Reading an antibody interface on a bacterial response regulator

Target, a response regulator transcription factor from Bacteria (possibly one domain of it): MVTLRAAGEQSERQQGGNQALIEPLSERELEVLQLVAAGLSNREISERLFLALSTVKGHNRNIYDKLQVQRRTEAIARARELGIL
Starting binder, an antibody Fv with heavy chain HC and light chain LC: VH: EVQLQESGPSLVKPSQTLSLTCSVTGDSITTRSWSWIRKFPGNKLEYMGYIDFRGNTYYHPSLKSRISITRDTSKNQYYLQLNSVTTEDTATYYCASGRDMVWGAGTTVTVSS VL: DIVLTQSPATLSVTPGDSVSLSCRASQSVDDELHWYQQKSHESPRLLIKYADDLVSGIPSRFSGSGSGTDFTLSINSVETEDFGMYFCQQNYGDPDTFGGGTKLEIK

Folding the sequences together gives this model.
Amino acid sequence: MVTLRAAGEQSERQQGGNQALIEPLSERELEVLQLVAAGLSNREISERLFLALSTVKGHNRNIYDKLQVQRRTEAIARARELGIL
Amino acid sequence: EVQLQESGPSLVKPSQTLSLTCSVTGDSITTRSWSWIRKFPGNKLEYMGYIDFRGNTYYHPSLKSRISITRDTSKNQYYLQLNSVTTEDTATYYCASGRDMVWGAGTTVTVSS
Amino acid sequence: DIVLTQSPATLSVTPGDSVSLSCRASQSVDDELHWYQQKSHESPRLLIKYADDLVSGIPSRFSGSGSGTDFTLSINSVETEDFGMYFCQQNYGDPDTFGGGTKLEIK
């Protein structure tokens, strides 16, 4: 199954990059980060994931802290460098 | 707990290069991004640029032709170099942590003949 | 660049008054808007991050609200140590930008 094989390879690369962090991103934080990279606002993410807006903001703060960045664009760039995205 | 301190000359002549040092204590410089910000007379703030965890730099477009931000990980310091200064570069210069949004005390630089 | 417009430029008040400072962005910055206080001869101090998140150690009389393009910093019952400059900053778009500031001064 070509589709399943490709998905498995991407998942393994993402897991490897995430485990290289001092504190890895949680499953929910990875999900939020994917939506951030897709250009969704925090409100759109909260609606998509059925989370309170304050919870999404908290995930963003943890993501930024774990990636050691202060801004959205830097978080996306660092995550791509690490293979997380 | 992260502390930043700027150092460098207080007076620079027009057309010269302004060089400033930011000394960082309380964390390793290699694990996050670090910024330079300046405040002009009249209280206008300008974000000048930053150096990220990889050592890559991002500069305000108006400064891109004259600015350089570098780091020395063995000294836990990062640097601002601003070439070809004019009197319009007179400002208080701050270094700042990207992660903690913490600023240094600032250093005032006057560009004058 | 995303322009941040702060108003009023100067706000003269008596200690004990409650005040609101405005920051308006030229385009949406979502909630990535931060507020700083700067007193004479001091470095800026972060008060509010992400529009409404009060920084640990900042007095609870400070609060922030807003999203998108319109943001407010509120100070309930101004104290004498609160006089100084207040700046908003966005880091949603590149480059980061700051507002022109609001000076809070004693009446």

Where does the binder sit? The target site combines helix residues (N42, K57, Y64, L67, R72, T73, E74, R78, E81) with loop residues (S41, Q68, Q70, R71). It is rich in positive charge, with acidic E74 and E81 as exceptions. In the starting model, HC S33 hydrogen-bonds to target E74, HC R54 pairs with E81, and LC D31 and D52 pair with K57. LC D94 and D96 pair with R71, while LC N91 bonds to the backbone of Q70. Residues are numbered sequentially along each chain, not by an antibody scheme. Nothing here has been tested at the bench: structures and outcomes alike are model predictions. Each candidate is compared with the working design, the best so far.

Problem: The first candidate carries two changes, HC S33R in CDR-H1 and LC D94S in CDR-L3. S33 hydrogen-bonds to target E74; D94 forms a salt bridge with R71. Is complex formation with the target favoured or disfavoured?
Solution: Disfavoured, by prediction, and the working design stays as it was. The model places neither new side chain reliably. Serine has no charge to offer R71, which may be part of the loss, but the two changes came together and can't be separated.

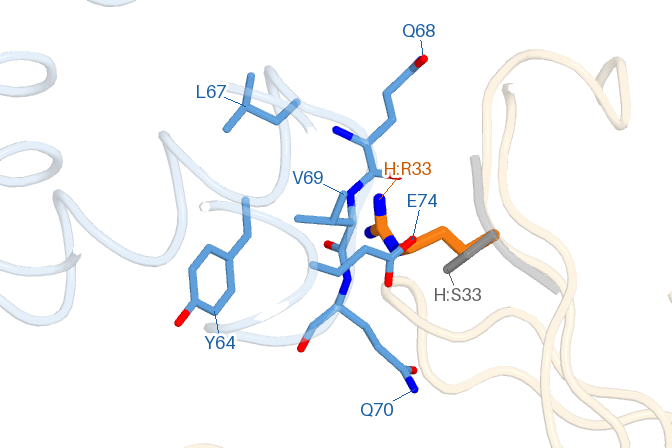
HC S33R laid onto the earlier design's pose, with target Y64, L67, Q68, V69, Q70 and E74; the old side chain is gray, the new one orange and the target residues blue. Each close-up shows one of several predicted models, with close polar atoms joined by dashes; some don't hold up in repeat predictions, and the text doesn't count them.

Problem: The next candidate pairs HC R32G in CDR-H1 with LC V55Q in CDR-L2. R32 only grazes target Q68, and V55 has no steady contact. Is binding gained or reduced?
Solution: Gained, the model predicts, and both changes are carried forward. G32 still only grazes Q68, and Q55 touches nothing steadily. Elsewhere, the HC R99 backbone now hydrogen-bonds to Q70 and LC D30 to N42, while the salt bridges from HC R99 to D65 and LC D94 to R71 disappear. Removing a positive charge beside an arginine-rich surface may help, but neither change can be credited alone.

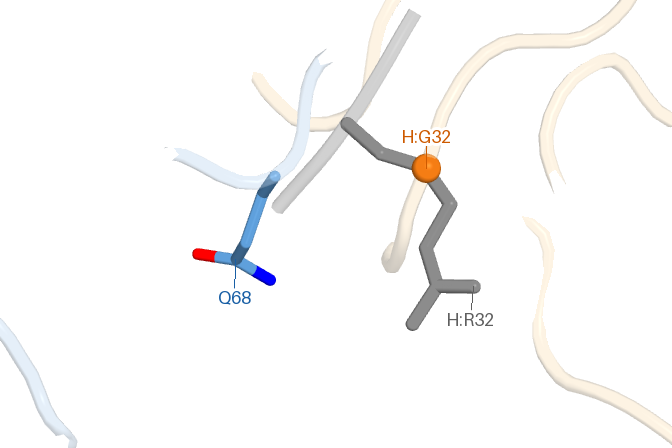
HC R32G, with target Q68.

Problem: Now a single change, HC G98H in CDR-H3. G98 has no side chain and lies lightly against target Q70. Relative to the working design, is this a tighter or a looser binder?
Solution: Much looser, according to the prediction, so the change is dropped. The model finds no dependable position for H98. A likely reason is size: histidine brings a ring to a place where glycine needed almost no room.

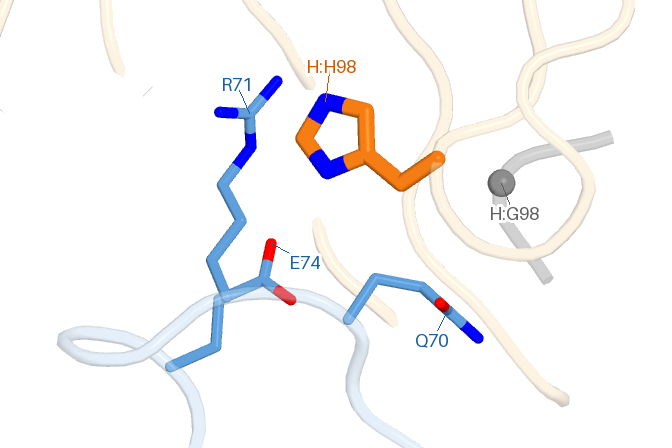
HC G98H, with target Q70, R71 and E74.

Problem: Consider LC E32S in CDR-L1. In the working design E32 hydrogen-bonds to target Y64 and packs against it. True or false: the change strengthens binding to the target.
Solution: True; predicted binding improves by a large margin, and S32 joins the working design. Yet S32 makes no steady contact, and LC Y50 lets go of R61. The one gain is a hydrogen bond from the LC Y92 backbone to R72. The contacts don't account for so large an effect; the lesson is that a visible contact is not always a valuable one.

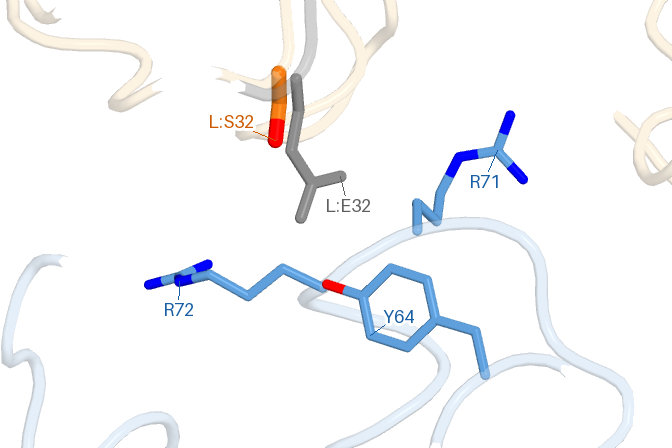
LC E32S, with target Y64, R71 and R72.

Problem: LC N91E alters CDR-L3. N91 hydrogen-bonds to the backbone of target Q70 and packs on R71. Pick the right word for this candidate's binding: stronger or weaker?
Solution: Weaker, and by a wide margin in the prediction; N91 is kept. E91 has no trustworthy placement. An acid near R71 sounds attractive, but glutamate is longer than asparagine and lacks its amide, so it probably can't replace what N91 does.

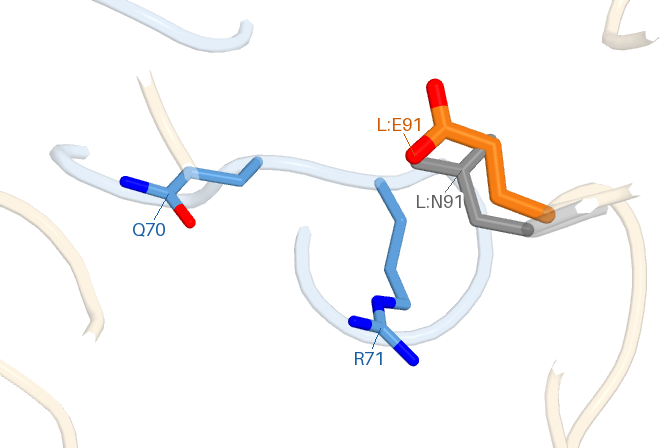
LC N91E, with target Q70 and R71.

Problem: This candidate joins HC S33R to LC D30E, in CDR-H1 and CDR-L1. S33 now hydrogen-bonds to Q70, through side chain and backbone, and to E74. D30 packs on S41 and N42 and hydrogen-bonds to N42, including its backbone. Is complex formation favoured or disfavoured?
Solution: Strongly disfavoured, the model expects, and the working design is unchanged. R33 does form a salt bridge with E74, but it also sits near R71, a like charge. E30 leaves S41 and N42 to pair with R72, and HC Y50 loses its packing on R71 and E74. New salt bridges evidently don't repay the loss, though the blame can't be divided between the changes.

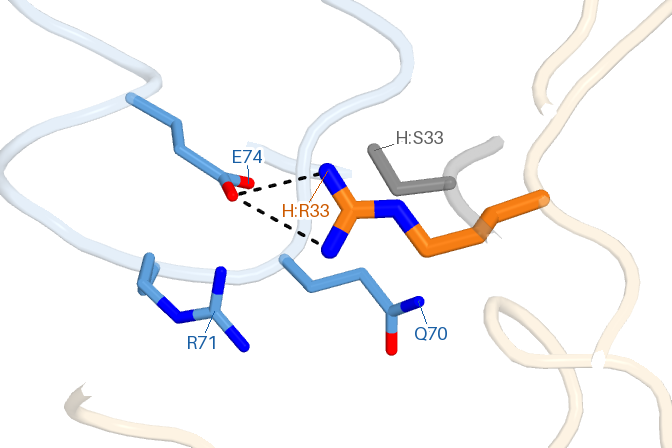
HC S33R, with target Q70, R71 and E74.

Problem: HC T30S is a small change in CDR-H1, where T30 barely reaches target Q68. Is binding gained or reduced?
Solution: Neither; predicted binding is about the same, and T30 stays. S30 has no steady contact. The two residues are both small and polar, and little was at stake here to begin with.

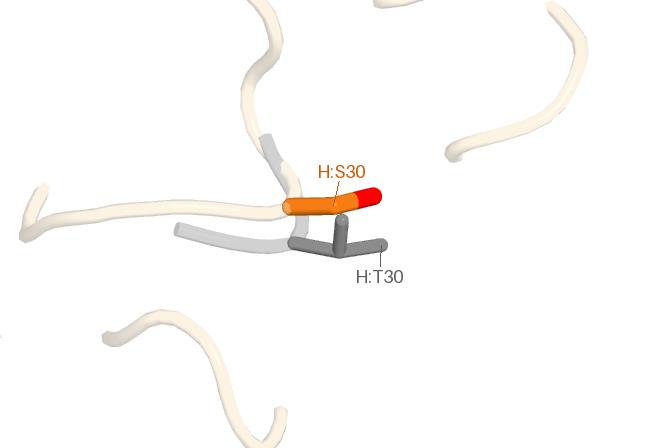
HC T30S, with no target residue close enough to be drawn.

Problem: HC F53L swaps one greasy side chain for another in CDR-H2. F53 packs on target Q68. Is the candidate a tighter or a looser binder than the working design?
Solution: Neither; the predicted affinity roughly matches, and F53 is retained. L53 also packs on Q68, which suggests that a hydrophobic side chain is enough here and an aromatic ring is not essential.

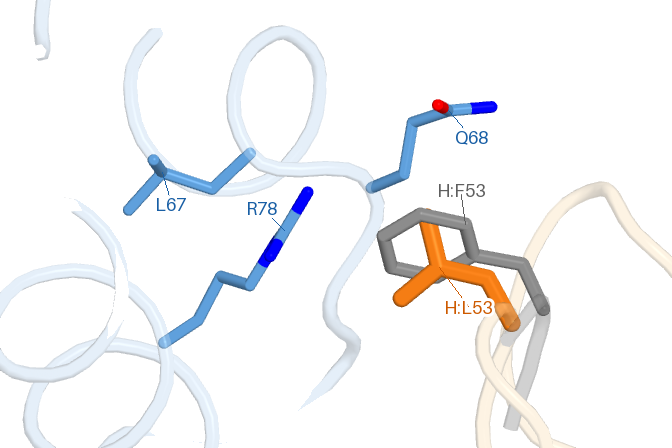
HC F53L, with target L67, Q68 and R78.

Problem: Two light-chain changes arrive together, D30S in CDR-L1 and Y92R in CDR-L3. D30 packs on target S41 and N42 and hydrogen-bonds to N42; Y92 packs on R72 and bonds to it through its backbone. True or false: the pair strengthens binding.
Solution: False; binding is predicted to get far weaker, and neither change is kept. Neither new residue is placed with confidence. Arginine opposite R72 sets positive against positive, a probable contributor, but the share due to D30S is unknown.

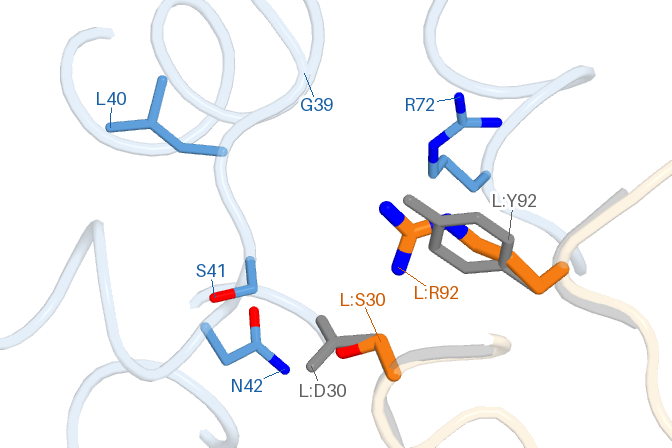
LC D30S and Y92R laid onto the earlier design's pose, with target G39, L40, S41, N42 and R72.

Problem: HC Y50N in CDR-H2 comes with HC G98K in CDR-H3. Y50 packs on target R71 and E74, while G98 lightly meets Q70. Which word fits the candidate's binding, stronger or weaker?
Solution: Weaker, by a large predicted margin; the working design stands. Neither N50 nor K98 settles into a reliable position. Asparagine lacks the broad ring that lies on R71 and E74, and lysine adds both bulk and positive charge at G98. Either could be responsible.

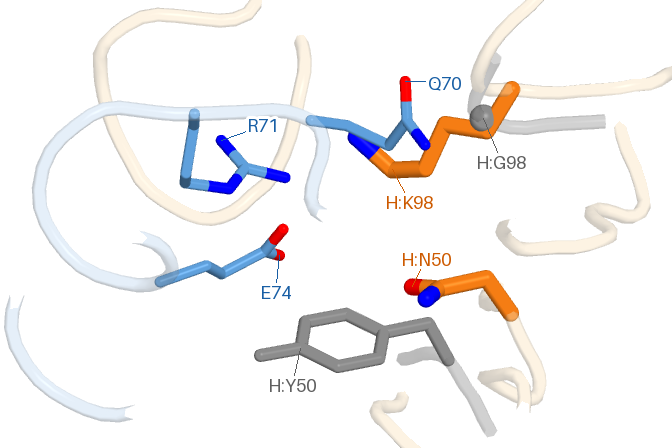
HC Y50N and G98K, with target Q70, R71 and E74.

Problem: HC R99L and LC D94F change both CDR3 loops. R99 packs on target Q70; D94 now packs on T73 and hydrogen-bonds to it. Is complex formation favoured or disfavoured?
Solution: Disfavoured, and heavily so in the model; both changes are rejected. L99 still packs on Q70, but F94 merely brushes R71. HC R54 also loses its packing on R78, and LC N91 its packing on R71. Phenylalanine can't hydrogen-bond through its side chain, so the loss at T73 is a plausible part of the cost, not a proven one.

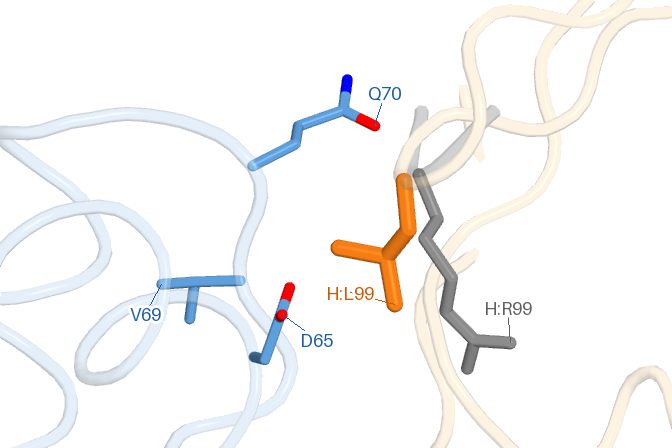
HC R99L, with target D65, V69 and Q70.

Problem: HC S33G and LC D30P are tried together in the two CDR1 loops. S33 hydrogen-bonds to target Q70 and E74; D30 packs on S41 and N42 and hydrogen-bonds to N42. Is binding gained or reduced?
Solution: Reduced, very markedly by prediction, so S33 and D30 remain. The whole pose shifts. G33 only skims Q70, and P30 only skims G39. Both replacements lack a polar side chain, which probably costs hydrogen bonds, though the shift makes any single cause hard to name.

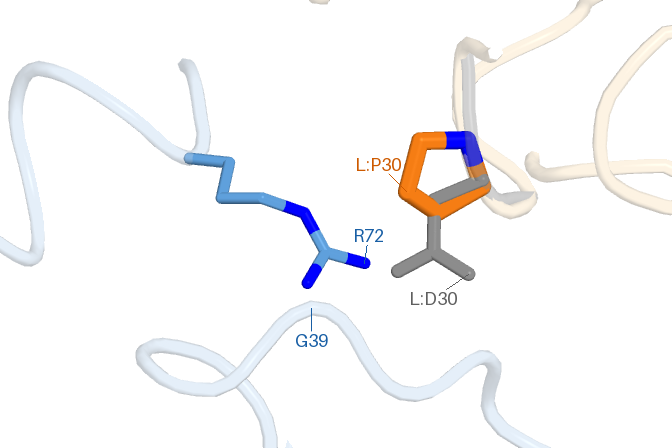
LC D30P, with the old binder laid onto the new pose and target G39 and R72 drawn.

Problem: LC D31N in CDR-L1 is combined with LC Y92D in CDR-L3. D31 forms a salt bridge with target K57, packs on it and hydrogen-bonds to N42; Y92 packs on R72 and bonds to it through its backbone. Is this a tighter or a looser binder than the working design?
Solution: Far looser, in the model's estimate, and nothing is carried forward. Neither new side chain has a dependable placement. Asparagine is neutral and can't pair with K57. Aspartate could in principle attract R72, but it lacks tyrosine's ring. The two effects remain entangled.

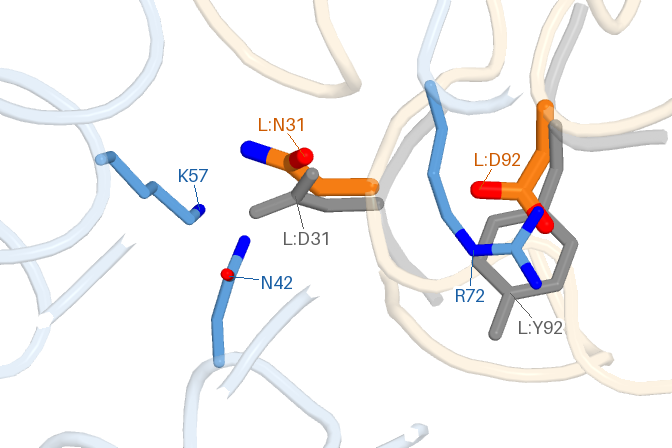
LC D31N and Y92D laid onto the earlier design's pose, with target N42, K57 and R72.

Problem: HC W34N replaces a large aromatic residue in CDR-H1. W34 has no steady contact with the target. True or false: the change strengthens binding.
Solution: True; binding is predicted to improve, and N34 enters the working design. N34 doesn't touch the target steadily either, and no other contact changes. The contacts therefore leave this gain unexplained.

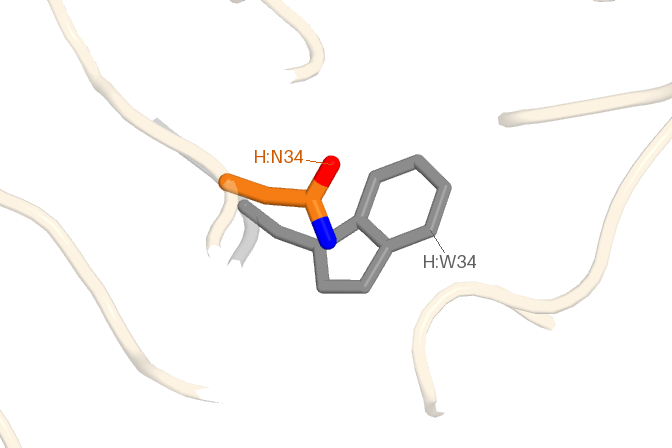
HC W34N, with no target residue close enough to be drawn.

Problem: HC G98V puts a modest, uncharged side chain in CDR-H3, where G98 rests lightly against target Q70. Is the candidate's binding stronger or weaker?
Solution: Weaker, with a large predicted drop; G98 stays. V98 actually packs on Q70, and LC D53 gains a salt bridge with R61. More contact, then, but a worse prediction: even a small side chain seems too much at this position.

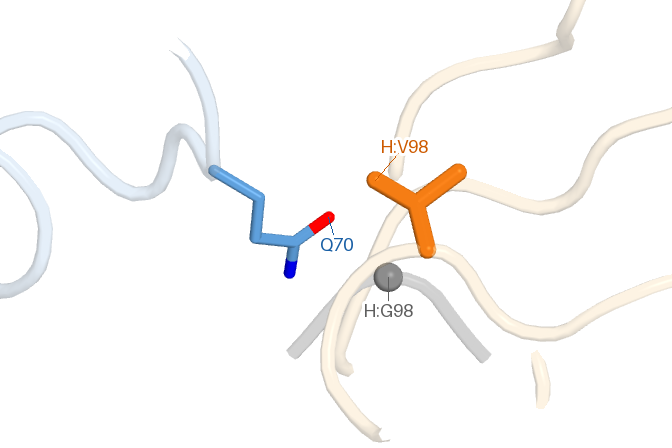
HC G98V, with target Q70.

Problem: HC F53Q in CDR-H2 is paired with LC D52Y in CDR-L2. F53 packs on target Q68 and R78; D52 forms a salt bridge with K57. Is complex formation favoured or disfavoured?
Solution: Disfavoured, the model predicts, and the working design is left alone. Q53 keeps Q68 but loses R78. Y52 hydrogen-bonds to K57 without the salt bridge, and LC D31 loses its packing on K57 and its bond to N42. Swapping a charged partner of K57 for a neutral one may well hurt, but F53Q could share the blame.

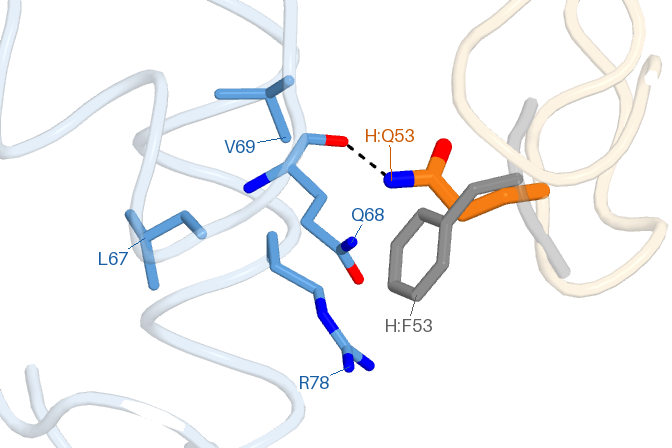
HC F53Q, with target L67, Q68, V69 and R78.

The best design overall is therefore the starting Fv with HC R32G and W34N and LC E32S and V55Q, predicted to bind far better than the start: VH: EVQLQESGPSLVKPSQTLSLTCSVTGDSITTGSNSWIRKFPGNKLEYMGYIDFRGNTYYHPSLKSRISITRDTSKNQYYLQLNSVTTEDTATYYCASGRDMVWGAGTTVTVSS VL: DIVLTQSPATLSVTPGDSVSLSCRASQSVDDSLHWYQQKSHESPRLLIKYADDLQSGIPSRFSGSGSGTDFTLSINSVETEDFGMYFCQQNYGDPDTFGGGTKLEIK

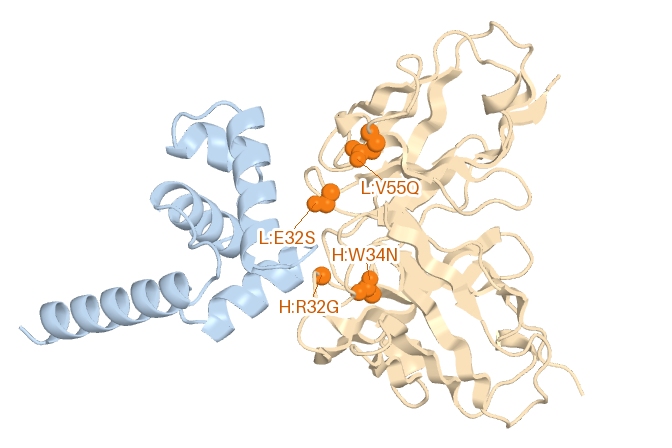
The whole final complex, target pale blue and binder pale orange, with the side chains that differ from the start as orange spheres.

What does this target want from a binder? The predictions favor acids facing its basic patches: LC D31 and D52 at K57, and D96 at R71. They favor small polar or acidic residues that hydrogen-bond, namely HC S33 at Q70 and E74, LC D30 at N42, and LC D94 at T73. Tyrosines suit the arginine surface, HC Y50 on R71 and LC Y92 on R72. Most of these positions were changed only in pairs, and D96 not at all, so their individual weight is uncertain.

Firmer lessons come from changes made alone. Keep HC G98 as glycine, since histidine and valine each cost a great deal. Keep LC N91, because glutamate fails there. HC position 53 accepts phenylalanine or leucine, and HC position 30 accepts threonine or serine. Serine is preferred to glutamate at LC position 32, and asparagine to tryptophan at HC position 34, for reasons the contacts don't show. Be wary of adding positive charge near R71 and R72, and don't assume that a new salt bridge or more packing means a better binder.